Engineer: The target is an AraC effector-binding domain-containing protein: MQPRIETIAAKTLVGMRLTMSLTHNRTSDLWRAFMPLRHQIANQLSTELISLQTYPAGYFDAFNPAVEFEKWALAEMSDVGNVPDKMQAFTLPGGLYAVFLDKGSSSDTRTIQYIFTTWLPASAYELDHRPHFEVLGANYKNADPHSEEEIWIPIRPKTMAIPI

The starting minibinder is: MKKKEEVEIEFEFKGVEIYIKIILIGPNKVEIEIEHDDEDDGRNLVVAIIQWIKNLLAEPKEYNLKSLKKVKKEFKKQFKEYEKEMKKKK

Predicted structure:
């Protein structure tokens, strides 16, 4: 599996967020709230939707599924105009990303496992301190094995650590 | 050709059985395989497990069966501590 490598400018996204944990996951509640309201986004650049999560500092330092993080349901906006009353703006950091096409239902974790266990360790890159996210485009089909989406992984070149 | 050295971790999280295999594939290389039957939340859980295991491998050094067994022991210890804390909260 080969990703495409993208460099992008920062993007203005608009949508809804919800605090949750792996112990008390609220992802379905987030999307159930967002989808009826998404048409309120007046300056949406495309029909693509973005699923994104942000983690507190140190989240991955020790195993604790009860630690809270944020999930976002988002759409890209051309500029920060009239953000809907129940929504918030989110600035997606620019920079280098590896982009993988994920085929299958969202319960199929084989692609995300490959990325983190095989591709990234073997690449010239390491994970950067920016959000990773999924882009739900025209070929996304809920609960369908023929569904397609993009997985966006923030990357940076590996640090050279060889003194002479 | 010799059989690869590995450790396996099995646990249950929110009613879902999770199987983790850490396979030695070179002096500084492991392969991590995760099997689960979770229909929800699988991506976030899988990414978190992989990152927690990599943090237990602290530094890039030669990996061997002994170091993989230490990772397994520490992971299971942390999971038991998590389960104990969750029982206190009902």
């Amino acid at each position: 599996m080969q990703p495409r490598i993208e460099t992008i400018a920062a993007k203005t996204l608009v949508g809804m967020r919800l605090t949750m944990s792996l112990t008390h996951n609220r992802t379905s509640d987030l999307w159930r709230a967002f989808m009826p309201l998404r048409h309120q986004i007046a300056n949406q650049l495309s029909t693509e939707l973005i699923s994104l999560q942000t983690y507190p500092a140190g989240y991955f330092d020790a195993f604790n599924p009860a630690v809270e993080f944020e999930k976002w349901a988002l759409a890209e906006m051309s500029d920060v105009g009239n953000v809907p009353d129940k929504m918030q703006a989110f600035t997606l950091p620019g920079g280098l990303y590896a982009v993988f096409l994920d085929k299958g239902s969202s319960s199929d974790t084989r692609t995300i496992q490959y990325i983190f266990t095989t591709w990234l360790p073997a690449s010239a890159y390491e994970l950067d301190h920016r959000p990773h996210f999924e882009v739900l485009g025209a070929n996304y089909k809920n609960a369908d094995p023929h569904s397609e989406e993009e997985i966006w992984i923030p990357i940076r070149p590996k640090t050279m650590a060889i003194p002479i | 050709m010799k059989k690869k050295e590995e450790v396996e971790i099995e646990f249950e999280f929110k009613g879902v059985e999770i199987y983790i295999k850490i396979i030695l594939i070179g002096p500084n290389k492991v392969e991590i395989e995760i099997e689960h039957d979770d229909e929800d939340d699988g991506r976030n859980l899988v990414v978190a497990i992989i990152q927690w295991i990599k943090n237990l491998l602290a530094e890039p050094k030669e990996y061997n069966l002994k170091s993989l067994k230490k990772v397994k022991k520490e992971f299971k210890k942390q999971f038991k501590e998590y389960e104990k804390e969750m029982k206190k909260k009902k």

Analyst: The structures and binding effects here may be plausible, but all are computed, not measured.

Engineer: The first step changes binder alanine 48 to serine and phenylalanine 75 to leucine. What happens?

Analyst: It ranks lower, so the start remains the working design. Ser48, in the first helix, reaches target Phe63, but position 75, in the second, loses its hold on that ring. A lost aromatic contact may be the cost, though neither mutation is isolated.

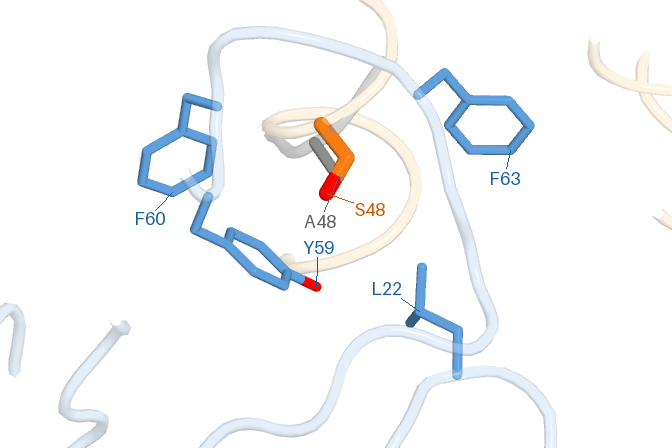
Alanine 48 to serine near target Phe60 and Phe63, with the old side chain gray, the new orange and target residues blue. Dashes in these pictures mark polar contacts in a single prediction; the discussion ignores those that don't recur across predictions.

Engineer: What about tryptophan 52 to tyrosine, in the first helix?

Analyst: That is predicted to bind better and is carried forward. Tryptophan spread across the target from Tyr59 to Pro65, with backbone hydrogen bonds. Tyrosine rests only against Asp61, Ala62 and Phe63, while binder Phe11 gains target Phe63 and binder Asn44 bonds to target Gln53. The smaller ring may let its neighbors settle closer.

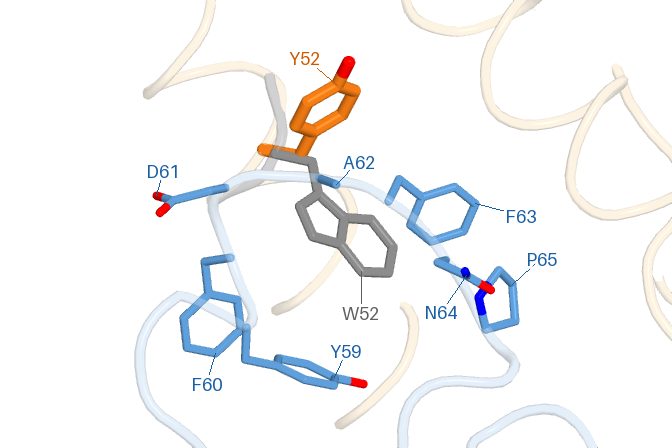
Tryptophan 52 to tyrosine beside target residues Tyr59 to Pro65.

Engineer: And alanine 48 to leucine with glutamine 51 to leucine, on the same helix?

Analyst: The pair scores above the working design, and both are kept. Position 48 extends its contact from target Phe63 to Tyr59 and Phe60. Position 51 retains target Phe60 and Phe116 and adds Leu127. Nonpolar side chains plausibly suit this aromatic patch, but the credit cannot be divided.

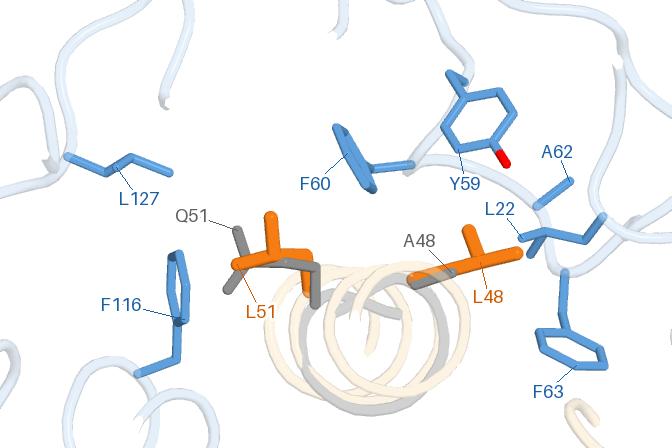
Alanine 48 and glutamine 51 to leucine near target Tyr59, Phe60, Phe63, Phe116 and Leu127.

Engineer: How does glutamine 78 to isoleucine fare, in the second helix?

Analyst: It ranks far lower. Glutamine lay against target Ala62 and hydrogen-bonded to the backbone of Phe63. Isoleucine touches Phe63 but cannot make that bond, and binder Phe11 also loses Phe63. This spot seems to need a polar partner for the backbone.

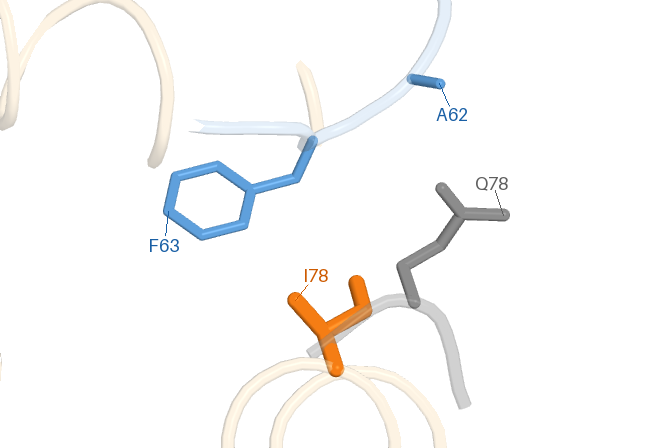
Glutamine 78 to isoleucine beside target Ala62 and Phe63.

Engineer: What does asparagine 44 to glutamate do, early in the first helix?

Analyst: The score is about level, so asparagine stays. Its hydrogen bonds to target Gln53 and Tyr55 give way to a salt bridge with Lys71, apparently an even trade.

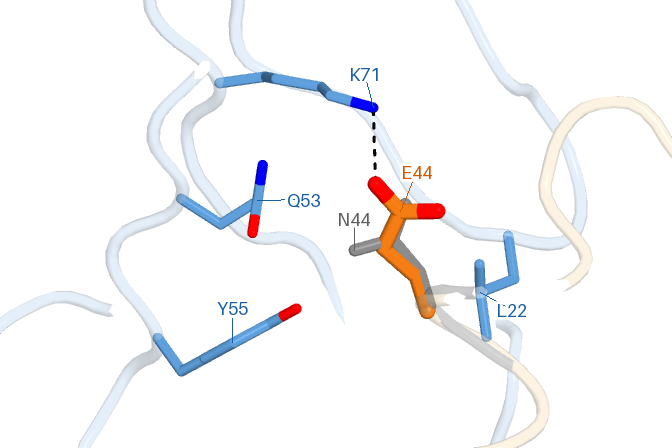
Asparagine 44 to glutamate near target Gln53, Tyr55 and Lys71.

Engineer: Suppose the first helix takes leucine 45 to phenylalanine and tyrosine 52 to methionine?

Analyst: Together they are predicted to weaken binding. Phe45 meets target Leu22 and Phe63 just as leucine did, while Met52 keeps Ala62 and Phe63 but lets go of Asp61. A flexible chain may cover this loop less well than tyrosine, though the extra bulk at 45 could also matter.

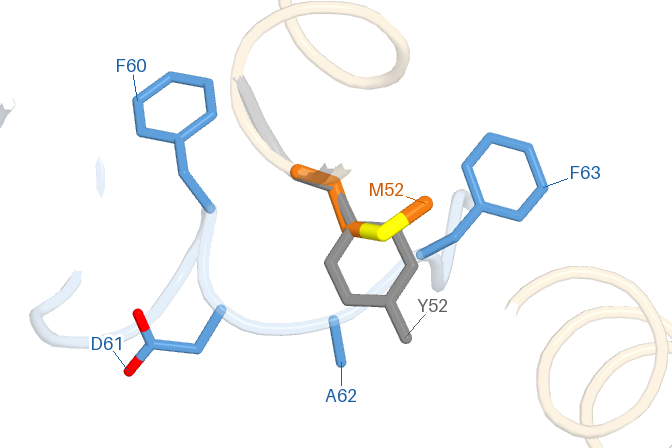
Tyrosine 52 to methionine beside target Asp61, Ala62 and Phe63.

Engineer: What about isoleucine 32 to threonine in the third strand, with aspartate 38 to tyrosine in the following loop?

Analyst: The ranking hardly moves, and neither is kept. Position 32 only grazes target Thr117 either way, and position 38 stays marginal near Ser107, with tyrosine also brushing Leu22. Elsewhere, hydrogen bonds are both gained and lost.

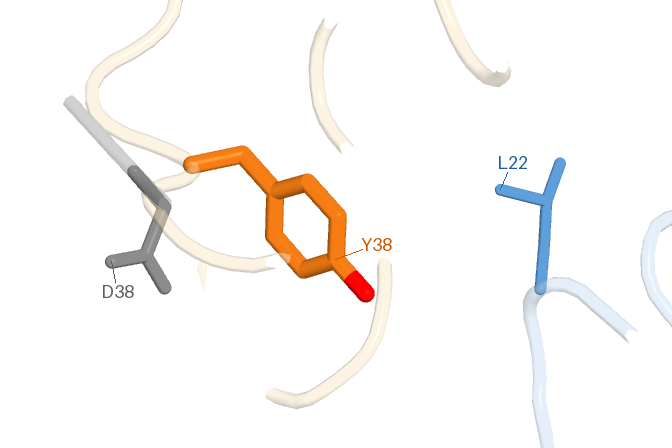
Aspartate 38 to tyrosine near target Leu22.

Engineer: And arginine 43 to histidine with asparagine 44 to leucine, in the first helix?

Analyst: They score about the same as the working design, which stays. Arginine's salt bridges to target Asp102 and Glu149 and its contact with Ile112 are replaced by a histidine hydrogen bond to Glu134. Leu44 trades hydrogen bonds for packing against target Leu22, Gln53 and Phe69. Either the bridges matter little or the new contacts compensate.

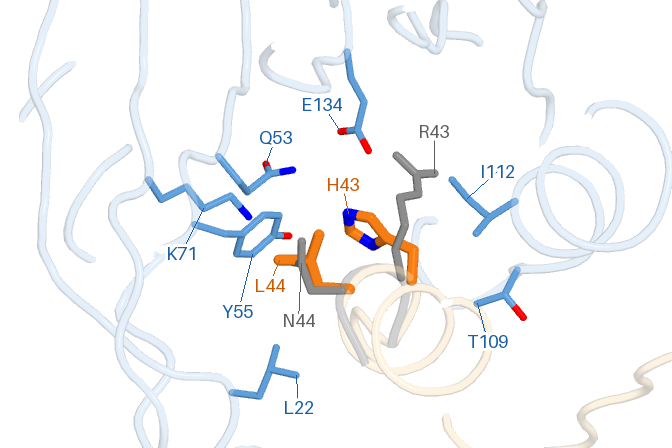
Arginine 43 to histidine and asparagine 44 to leucine near target Leu22, Gln53, Ile112 and Glu134.

Engineer: What comes of phenylalanine 11 to tyrosine in the first strand, plus tyrosine 52 to glutamate?

Analyst: That design is far inferior by the score. Position 11 loses target Phe63. Glu52 touches Phe63 and bonds to its backbone, but gives up Asp61 and Ala62, and binder Phe13 comes away from target Leu22 and Pro65. An acid near Asp61 may be repelled, and the new hydroxyl at 11 may fit poorly; the effects are not separated.

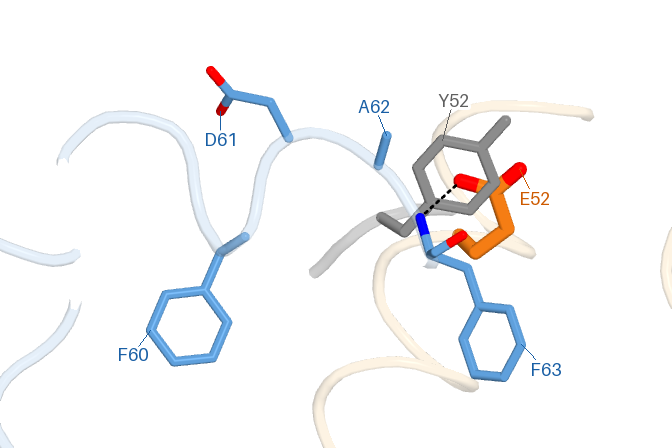
Tyrosine 52 to glutamate beside target Asp61, Ala62 and Phe63.

Engineer: How about arginine 43 to lysine?

Analyst: Predicted binding is essentially unchanged, and arginine stays. Lysine, also long and positive, preserves the salt bridges to target Asp102 and Glu149 and the contact with Ile112.

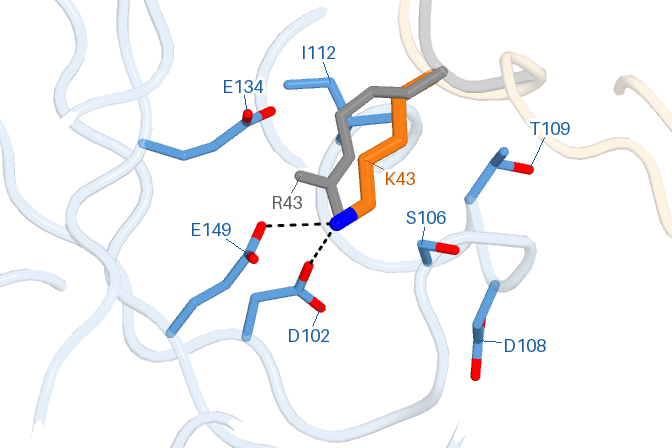
Arginine 43 to lysine near target Asp102, Ile112 and Glu149.

Engineer: Then phenylalanine 79 to tyrosine and methionine 86 to isoleucine, in the second helix?

Analyst: They rank about level and are not adopted. Tyr79 only skims target Phe63, where phenylalanine was snug, and position 86 remains at the fringe of Thr23 and Ala66. A new hydrogen bond from binder Glu85 to target Asn64 may offset the looser ring.

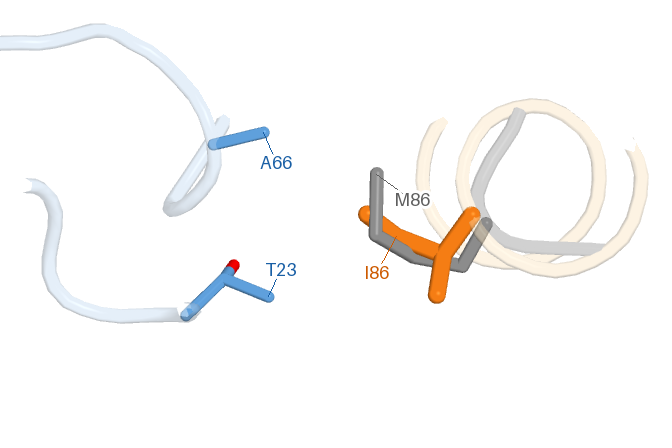
Methionine 86 to isoleucine near target Thr23 and Ala66.

Engineer: What does phenylalanine 13 to glutamine do, in the first strand?

Analyst: It is predicted to bind worse. The ring lay against target Leu22 and Pro65, and glutamine keeps only Pro65. Hydrogen bonds from binder Lys14 and Tyr82 to target Leu22 and Thr23 also disappear, suggesting that the nonpolar ring steadies this edge of the interface.

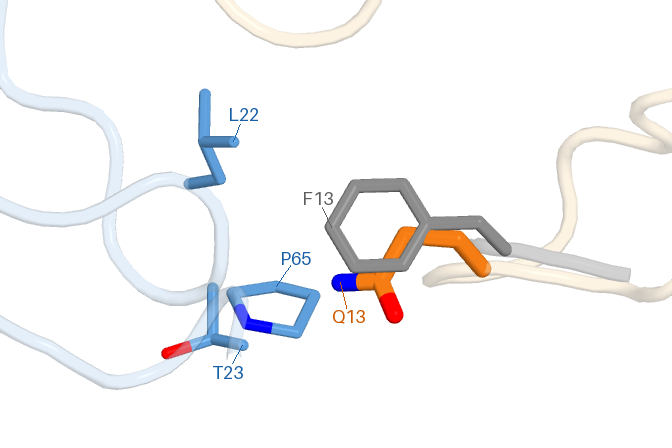
Phenylalanine 13 to glutamine near target Leu22, Thr23 and Pro65.

Engineer: And leucine 45 to methionine?

Analyst: The score is much the same, so leucine remains. Methionine, similarly nonpolar, keeps target Leu22 and Phe63 and also reaches Pro65. An added contact need not bring a gain.

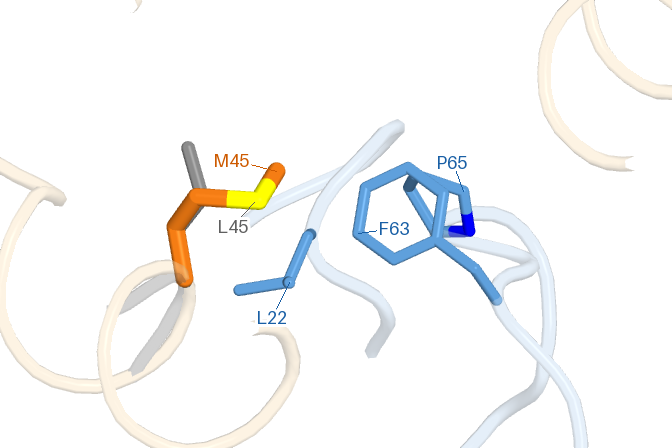
Leucine 45 to methionine near target Leu22, Phe63 and Pro65.

Engineer: What about isoleucine 34 to valine, in the third strand?

Analyst: It ranks no differently to speak of, and isoleucine stays. The shorter side chain stops pressing against target Gln113, but the hydrogen bond to that residue survives because it comes from the binder's backbone.

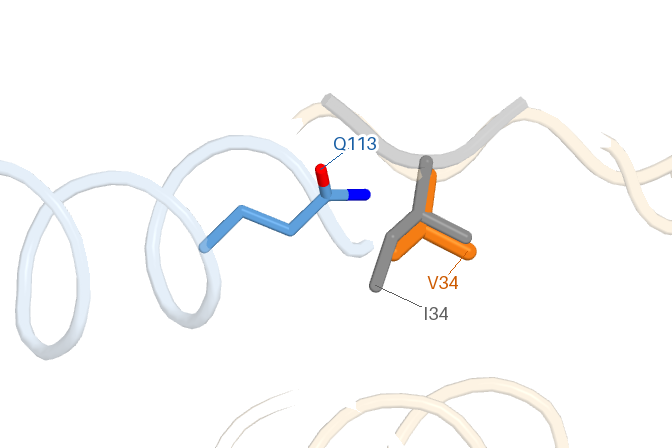
Isoleucine 34 to valine beside target Gln113.

Engineer: How do lysine 14 to glycine, in a loop, and asparagine 44 to serine fare?

Analyst: They score below the working design. Gly14 loses the hydrogen bond to the backbone of target Leu22, and Ser44 seems too short to maintain those to Gln53 and Tyr55. Binder Leu45 also loses target Phe63. Unlike glutamate or leucine at 44, serine offers no firm replacement contact, though glycine may share the blame.

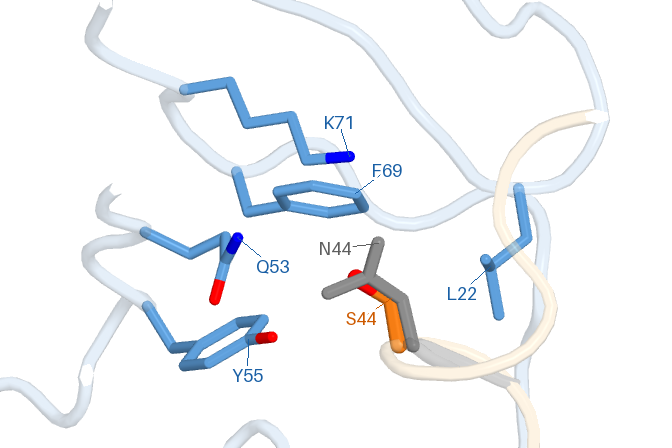
Asparagine 44 to serine near target Gln53, Tyr55 and Lys71.

Engineer: And asparagine 44 to glutamate together with leucine 48 to alanine?

Analyst: The pair is about even by the score and is not kept. Glu44 again trades its hydrogen bonds for a bridge to target Lys71, and now touches Phe69. Ala48 retains Phe63 but loses Tyr59 and Phe60. Since glutamate alone was neutral, Leu48 looks dispensable here, hinting that Leu51 mattered more in the earlier gain.

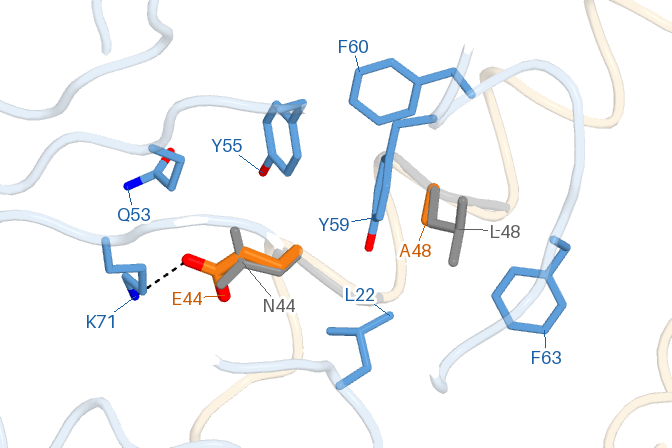
Leucine 48 to alanine and asparagine 44 to glutamate near target Tyr59, Phe60, Phe63 and Lys71.

Engineer: What about glycine 42 to proline, just before the first helix, with asparagine 55 to tyrosine within it?

Analyst: These are predicted to strengthen binding, and both enter the working design. Glycine hardly reached target Thr109, whereas proline sits against Ser107 and Thr109, and binder His36 and Asp40 gain hydrogen bonds to target Ser107 and Ser106. Tyr55 rests against target Asp61, replacing hydrogen bonds to it and the Phe60 backbone. Proline may stiffen the loop in a useful shape, but neither mutation is tested alone.

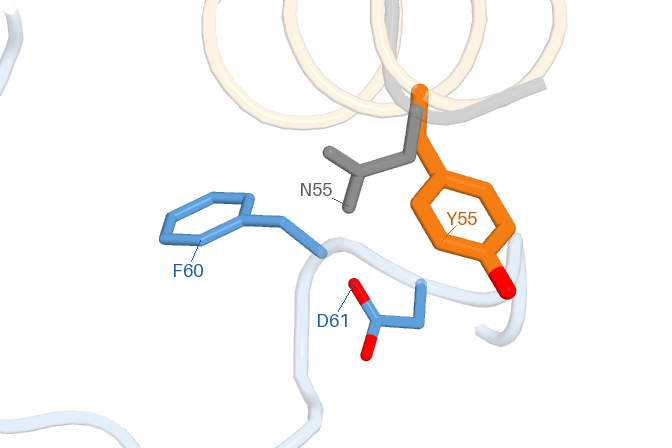
Asparagine 55 to tyrosine beside target Phe60 and Asp61.

Engineer: Which design is best overall?

Analyst: That one, which ranks far higher than the start and has a confidently predicted interface. It carries Pro42, Leu48, Leu51, Tyr52 and Tyr55: MKKKEEVEIEFEFKGVEIYIKIILIGPNKVEIEIEHDDEDDPRNLVVLIILYIKYLLAEPKEYNLKSLKKVKKEFKKQFKEYEKEMKKKK

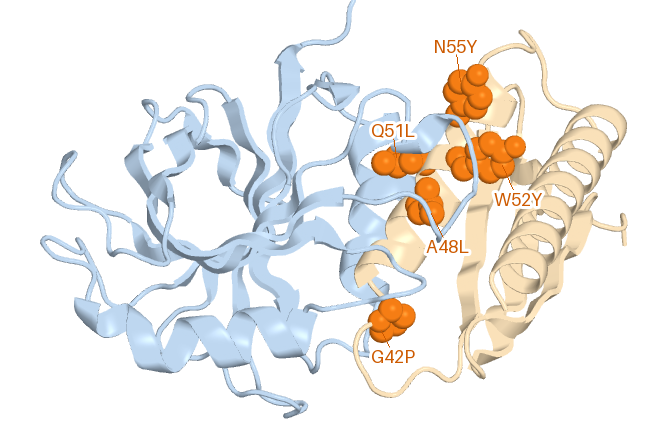
The final complex, with the target pale blue, the binder pale orange and side chains that differ from the start as orange spheres.

Engineer: So what does this target want from a binder?

Analyst: The predictions favor nonpolar cover for its aromatic patch. Target Phe63 is surrounded by binder Phe11, Leu45, Leu48, Ile49, Tyr52, Phe75 and Phe79, while binder Val47 and Leu51 meet target Phe60 and Phe116. They also favor tyrosine over tryptophan at binder position 52, a nonpolar ring at 13 against target Leu22 and Pro65, and glutamine at 78 to bond with the Phe63 backbone. Binder Pro42 and Tyr55 are favored as a pair.

There is latitude at binder positions 34, 43, 45 and 48, and position 44 tolerates either polar bonding or nonpolar packing. The predictions argue against removing the hydrogen bond at 78 or the ring at 13. Less certainly, because these came in pairs, they disfavor glutamate or methionine at 52, leucine at 75, and shortening 14 and 44 together.